The target is a bacterial heavy-metal-associated domain-containing protein.

Target sequence: MTVDIKSKSIMCSGCAQTITKALMGVIGVKSVSVDVPKKTVTVDFDERTTSELVLRTVMIGAGYPPDA

Starting antibody Fv, numbered sequentially along each chain: VH: QVQLVQSGPEVKKPGTSMKISCKASGFTLDYAFTQWVRQARGQRLEWIGWIFMKHGLTNYAQKFQERVTITRDMSTSTAYMELSSLRSEDTAVYYCAALFFTPDMKEYWGQGTLVTVSS VL: DIQMTQSPSSLSASVGDRVTITCRASQSISYFLNWYQQKPGRAPKLLIYAASLLQSGVPSRFSGSGSGTDFTLTISSLQPEDFATYYCQQLFYKPLTFGQGTKLEIK

Backbone model:
């Protein structure tokens, strides 16, 4: 399953690296890509093992709250 | 038995540091945020910060940023919180809590550690 | 910092009553709101996460609703073990602030 999560806090490649490191630590995440100009994180994950709620919570914990 | 066990109560002089441990018993903290929260007598709960256990990524409340250090030891499934330059207003019960990255978002709390700061 | 304001600060109720506690955020926190129960001398216990989702092992008489800035915890039929202090916590912007609490007492 693939989801796009937007966050206006994404400003640079350092942000992308932090977000990627945090999300790749979640069991069930297959891949993460971050489009810094679009301020969008794309996550491919196993929906039986994790959820968008978990992914959004991890982004908040990493310091990059998703857009409301 | 599944629980978070915190180190025992401490009595400290102003200007010193304290360090509290929070150890998972019966499970691991690998896939958790471990947060630290304090509560002074008669006051609301106050968030200090948290650590992403697997990667060591930390976030602190700005109020504590210059005095707090949250760390972990993955080999013992233990989180630590150290607060320096203690003042009397730092007297509180300190809690750790682990929020797991599972679909049910399970959360466990330690029993609390009383830290008393007095001259 | 996000200010979290609970209402009421305290209330008295009887076993069997329906109780409603509110929490207001100073700006939108989406649905990232937890409700906790705390008894004297005890750590907080998570009841509701993501504004409306019931934590495993929590009785179904507890429910949560709301999004954005206005949130409600409801206890549909109060039991003797429900007399405690209730806190909300926002989990959207650091610091992850708590409300001041609502003390629920026996009438």

All structures and binding outcomes described here are model predictions, and none has been measured experimentally.

The first candidate, heavy P103L, is predicted to bind much more tightly than the starting design. The proline in CDR-H3 only grazes target T49, T50, S51 and V54, whereas leucine packs against T49 and T50 in a target loop. Heavy F52 also gains contact with target V58. The longer nonpolar side chain probably reaches surface that the proline ring cannot, and removing the ring may also let the backbone settle closer. This candidate becomes the working design.

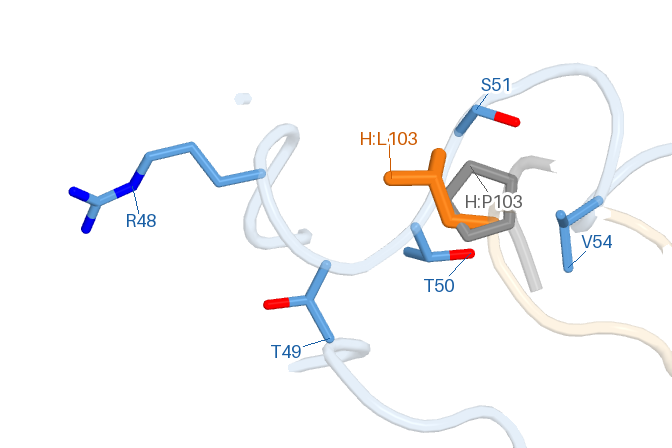
Heavy P103L beside target R48, T49, T50, S51 and V54, with the old side chain in gray, the new one in orange and target residues in blue. Throughout, dashed lines are the polar contacts of just the one model drawn; a bond that most other predictions lack is treated as absent in the text.

Heavy H55V + light L91V is predicted to strengthen binding. In CDR-H2, valine lies against target K21 as histidine did, which suggests that a small nonpolar group suffices beside the lysine's hydrocarbon stem. Light position 91 remains at the fringe of target I60, and heavy F52 shifts its contact from target V58 to G25. These modest changes do not clearly explain the gain or assign it to either substitution. Both are kept.

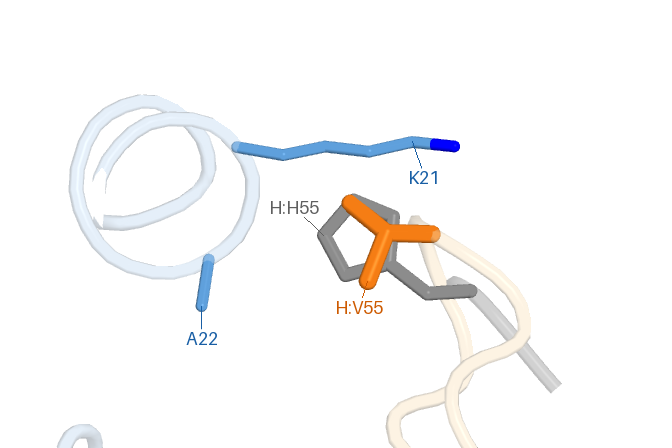
Heavy H55V with target K21 and A22.

Light F92T is predicted to impair binding. The CDR-L3 phenylalanine spreads across target I60, P65, P66 and A68, a nonpolar patch where a helix gives way to the C-terminal tail. Threonine makes only slight contact with I60 and P65. Because this is the sole substitution, the loss can be traced to this position, where a short side chain apparently cannot cover what a flat ring does. The working design retains phenylalanine.

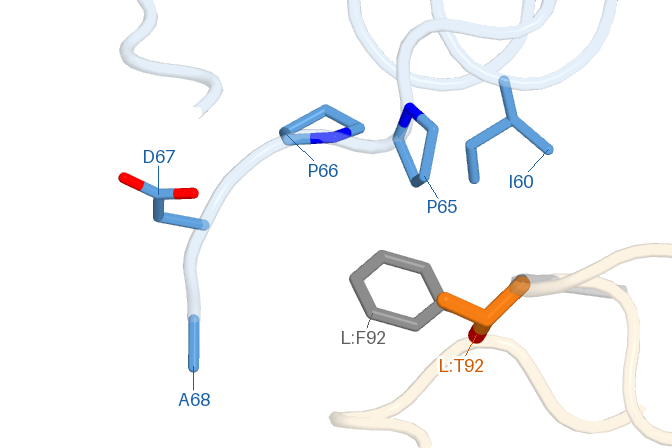
Light F92T with target I60, P65, P66, D67 and A68.

With heavy F52V + heavy T102V + light A50T, the antibody is far less likely to bind, by the model. In the working design, heavy F52 rests on target A22 and G25, heavy T102 brushes target I27 and V54, and light A50 sits against target L53. The candidate cannot be placed reliably on the target, so its new contacts are unknown. Lost reach at heavy 52 or crowding at light 50 could contribute, but neither is tested alone. None of the substitutions is retained.

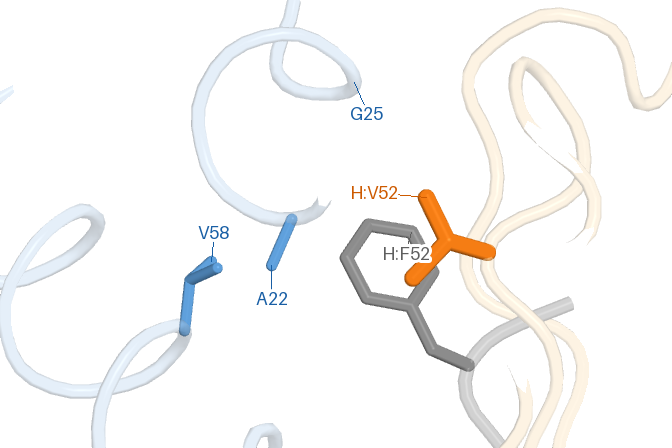
Heavy F52V with target A22, G25 and V58.

Light F32R + light Y93K is predicted to be severely damaging. Light F32, in CDR-L1, normally packs along the target helix at L53, R56 and I60, while light Y93 covers target P65. The model finds no dependable arrangement for the altered complex. Exchanging both rings for flexible, positively charged side chains plausibly removes nonpolar packing, and arginine at light 32 may also be repelled by target R56. The working design is unchanged.

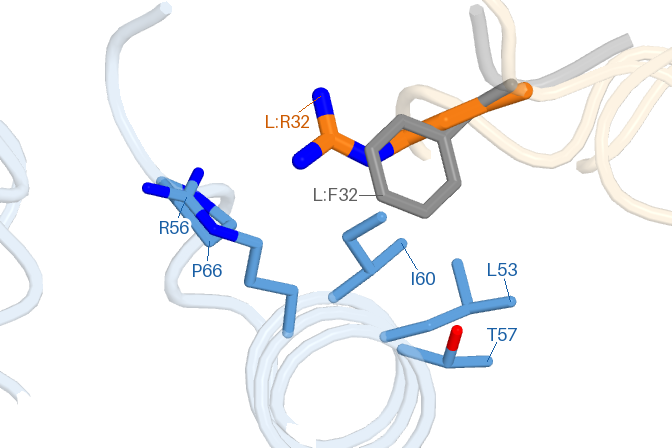
Light F32R with target L53, R56, T57, I60 and P66.

The combination heavy Y31L + heavy L99I + light F32R is predicted to weaken binding greatly. It removes the heavy Y31 ring from target G25 and I27, alters a CDR-H3 residue with only marginal contact to target T57, and again replaces the light F32 ring. The binding mode is too uncertain to yield new contacts. Light F32R is shared with the previous candidate and is therefore a reasonable suspect, although the heavy substitutions may add to the loss. The combination is set aside.

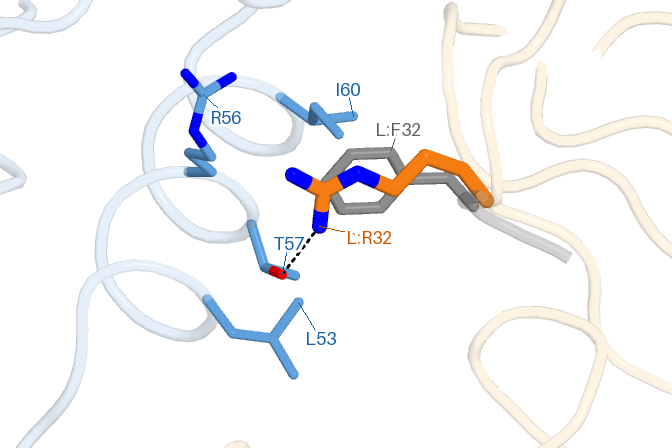
Light F32R with target L53, R56, T57 and I60.

For light F32P + light F92N, the model predicts much weaker binding. The original phenylalanines both touch target I60 and together span the surface from target L53 to A68. Proline is compact and constrains the backbone, while asparagine is short and polar, so neither is likely to replace that coverage. This remains an inference, since no convincing complex emerges. Both phenylalanines stay.

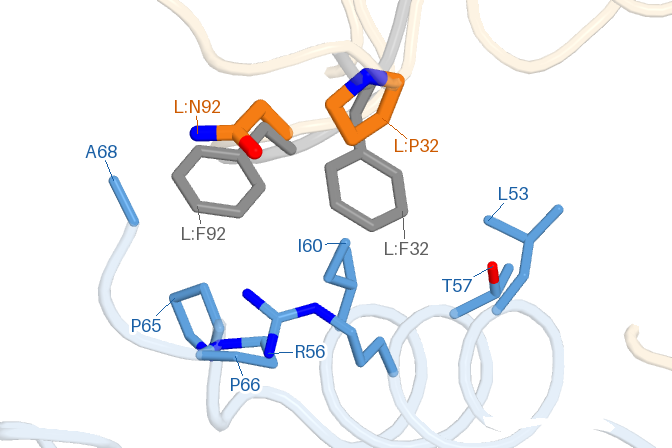
Light F32P + light F92N with target L53, R56, T57, I60, P65, P66 and A68.

Light S30A + light F32Y + light V91L is predicted to impair binding severely. Tyrosine still packs against target R56 and I60 but no longer against target L53. Light 30 loses its faint contact with target R56, and the restored leucine at light 91 remains peripheral to target I60. Nearby, light Y31 loses a hydrogen bond to target R56, and light F92 no longer packs on target A68. New contacts from heavy Y31 to target V26 and heavy K54 to target G25 apparently do not compensate. The light-chain loops may fit too closely to absorb these changes, though the added hydroxyl cannot be singled out. The candidate is not adopted.

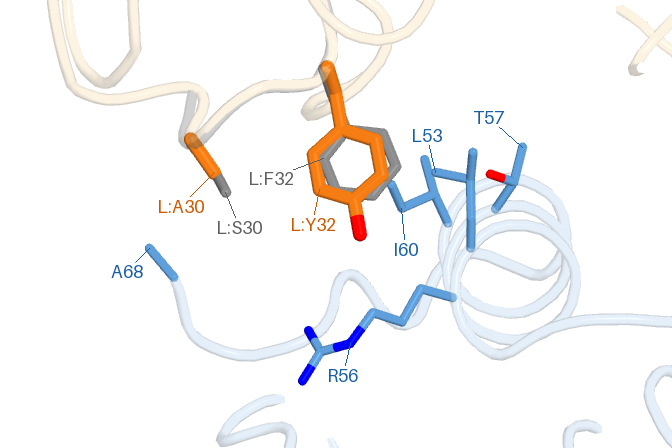
Light S30A + light F32Y with target L53, R56, T57, I60 and A68.

Heavy Y31H is predicted to be tolerated, with essentially no change in binding. In CDR-H1, tyrosine packs against target G25 and I27. Histidine preserves the I27 contact and forms a hydrogen bond to the G25 backbone. The polar interaction may roughly offset the smaller ring's reduced packing. The working design keeps tyrosine.

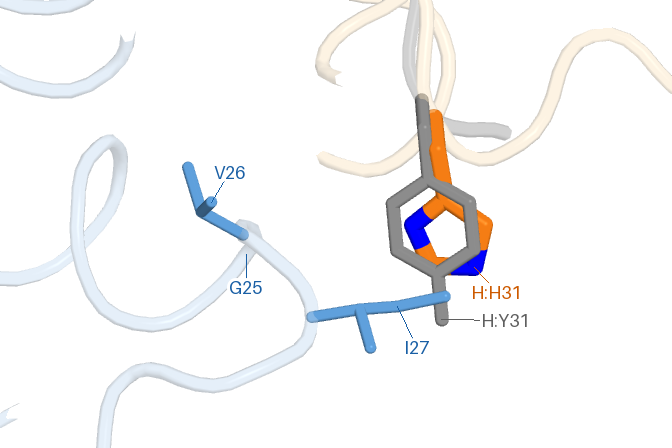
Heavy Y31H with target G25, V26 and I27.

Heavy F52L + heavy L57I + heavy F101L is predicted to improve binding. Heavy L52 keeps the contact with target A22 but gives up G25, which heavy K54 now touches. Heavy 57 moves from target T18 and A62 to A22, and heavy L101 retains target V58 while releasing V26. Heavy W50 additionally reaches target I60. Aliphatic side chains may fit this alanine- and valine-rich surface more closely than rings, but their separate contributions are unresolved. All three substitutions enter the working design.

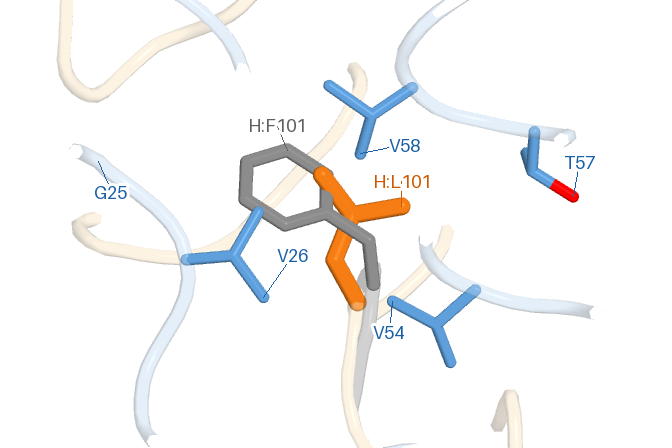
Heavy F101L with target G25, V26, V54, T57 and V58.

By the model, light Y31W + light L53E + light Y93F is less likely to bind. Light Y31 packs against target L53 and hydrogen-bonds to target R56, whereas tryptophan loses the bond and only skims the leucine. Glutamate at light 53 loses the light contact that its predecessor made with target L53, and phenylalanine at light 93 still covers target P65. Poorer coverage of target L53 and the missing hydrogen bond are the likeliest explanations. The substitutions are discarded.

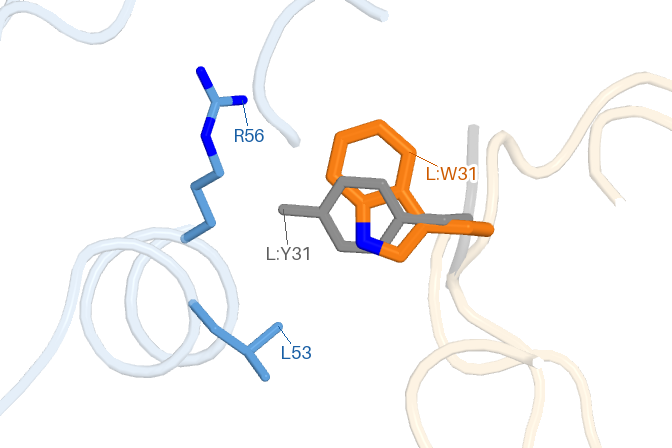
Light Y31W with target L53 and R56.

Heavy L52S + light F92E + light Y93R is predicted to bind far more weakly. Serine loses the leucine's packing on target A22 and finds no stable replacement. Glutamate only brushes target I60, P65 and P66 and misses A68, although arginine at light 93 maintains contact with P65. Heavy W50 also loses its packing on target I60. Polar groups probably fail to replace the nonpolar contacts on both chains, consistent with the earlier light F92T result. The working design stands.

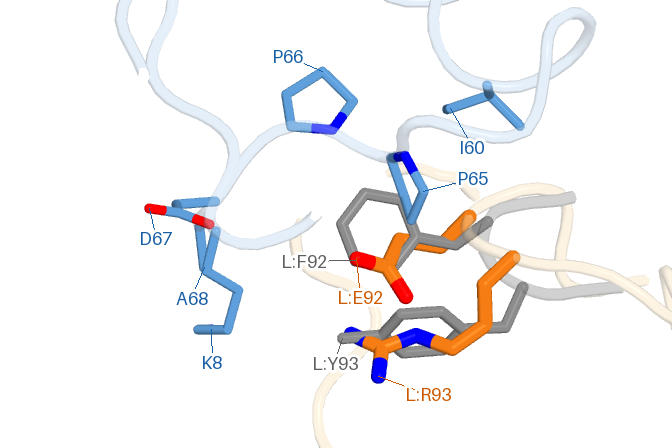
Light F92E + light Y93R with target K8, I60, P65, P66, D67 and A68.

The pair heavy V55D + heavy L99E is predicted to weaken binding. Aspartate lies against target K21 as valine did, but no salt bridge appears despite the opposite charges. Glutamate at heavy 99 remains barely in contact with target T57. Heavy I57 gains target A62, while light F92 loses target P65. The contacts leave the cause unclear, though partly burying carboxylates without polar partners could be costly. Neither substitution is kept.

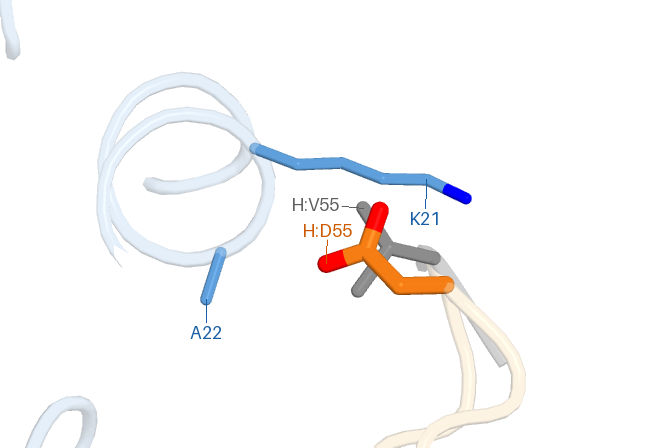
Heavy V55D with target K21 and A22.

Heavy A32Y + heavy W50L is predicted to be advantageous. Heavy 32 has no persistent target contact with either side chain. Leucine at heavy 50 still rests on target G61 but loses the tryptophan's hydrogen bond to that backbone and its packing on target I60. Heavy F33 also loses its G61 contact. Meanwhile, heavy L52 packs against target A62 and heavy N59 hydrogen-bonds to the A62 backbone. Removing the bulky indole may let CDR-H2 settle around the helix end, although an indirect effect of the tyrosine is also possible. Both substitutions are carried forward.

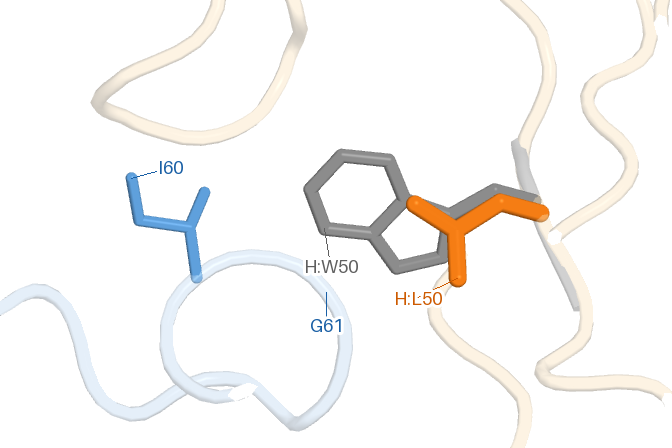
Heavy W50L with target I60 and G61.

Heavy F33R + light L53R + light F92Y is predicted to bind more tightly. Tyrosine at light 92 preserves packing on target I60 and P66, adds P65, and hydrogen-bonds to the backbone of P66 and A68. Arginine at light 53 packs against target L53, probably through its long aliphatic stem, where leucine hardly reached. Heavy R33 makes less contact with target T57 than phenylalanine did. Elsewhere, heavy I57 gains target A62, while heavy L52 loses target A22 and light F32 loses target L53. The new hydrogen bonds offer a plausible explanation, but the tyrosine is not tested alone. All three substitutions are retained.

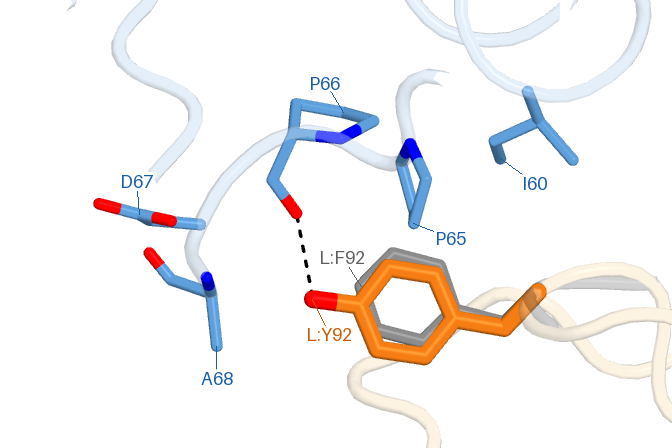
Light F92Y with target I60, P65, P66, D67 and A68.

This last candidate is the best overall, with a confidently modelled interface and much stronger predicted binding than the starting design.

Final sequence: VH: QVQLVQSGPEVKKPGTSMKISCKASGFTLDYYRTQWVRQARGQRLEWIGLILMKVGITNYAQKFQERVTITRDMSTSTAYMELSSLRSEDTAVYYCAALFLTLDMKEYWGQGTLVTVSS VL: DIQMTQSPSSLSASVGDRVTITCRASQSISYFLNWYQQKPGRAPKLLIYAASRLQSGVPSRFSGSGSGTDFTLTISSLQPEDFATYYCQQVYYKPLTFGQGTKLEIK

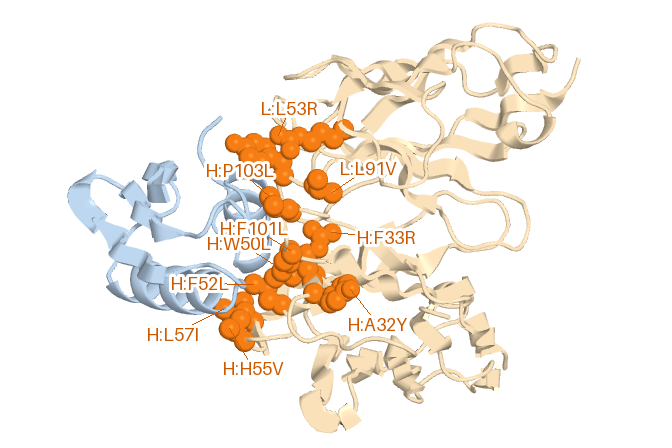
The final complex, with the target in pale blue, the antibody in pale orange and side chains that differ from the start as orange spheres.

On the heavy chain, the predictions favor aliphatic side chains. The clearest case is leucine at heavy 103, which in the final design lies along target R48 to S51 and makes a backbone-to-backbone hydrogen bond with T49. Heavy L101 and M105 cover target V58, V54 and L53, while heavy L50, L52, V55 and I57 meet the surface formed by target K21, A22, G61 and A62. Heavy N59 hydrogen-bonds to the target G61 backbone, and either tyrosine or histidine suits heavy 31 beside target I27.

On the light chain, the predictions favor aromatic rings: phenylalanine at 32 against target R56 and I60, phenylalanine or tyrosine at 92 across target I60, P65 and P66, and tyrosine at 93 on target P65. Tyrosine at 92 can also engage the backbone of the target's tail. Light Y31, Y49, A50 and R53 surround target L53.

The predictions argue against short polar or acidic residues at light 92. With less certainty, because the substitutions occur in combinations, they also disfavor replacing light F32, shrinking heavy 52 below leucine, and placing acidic groups at heavy 55, heavy 99 or light 53.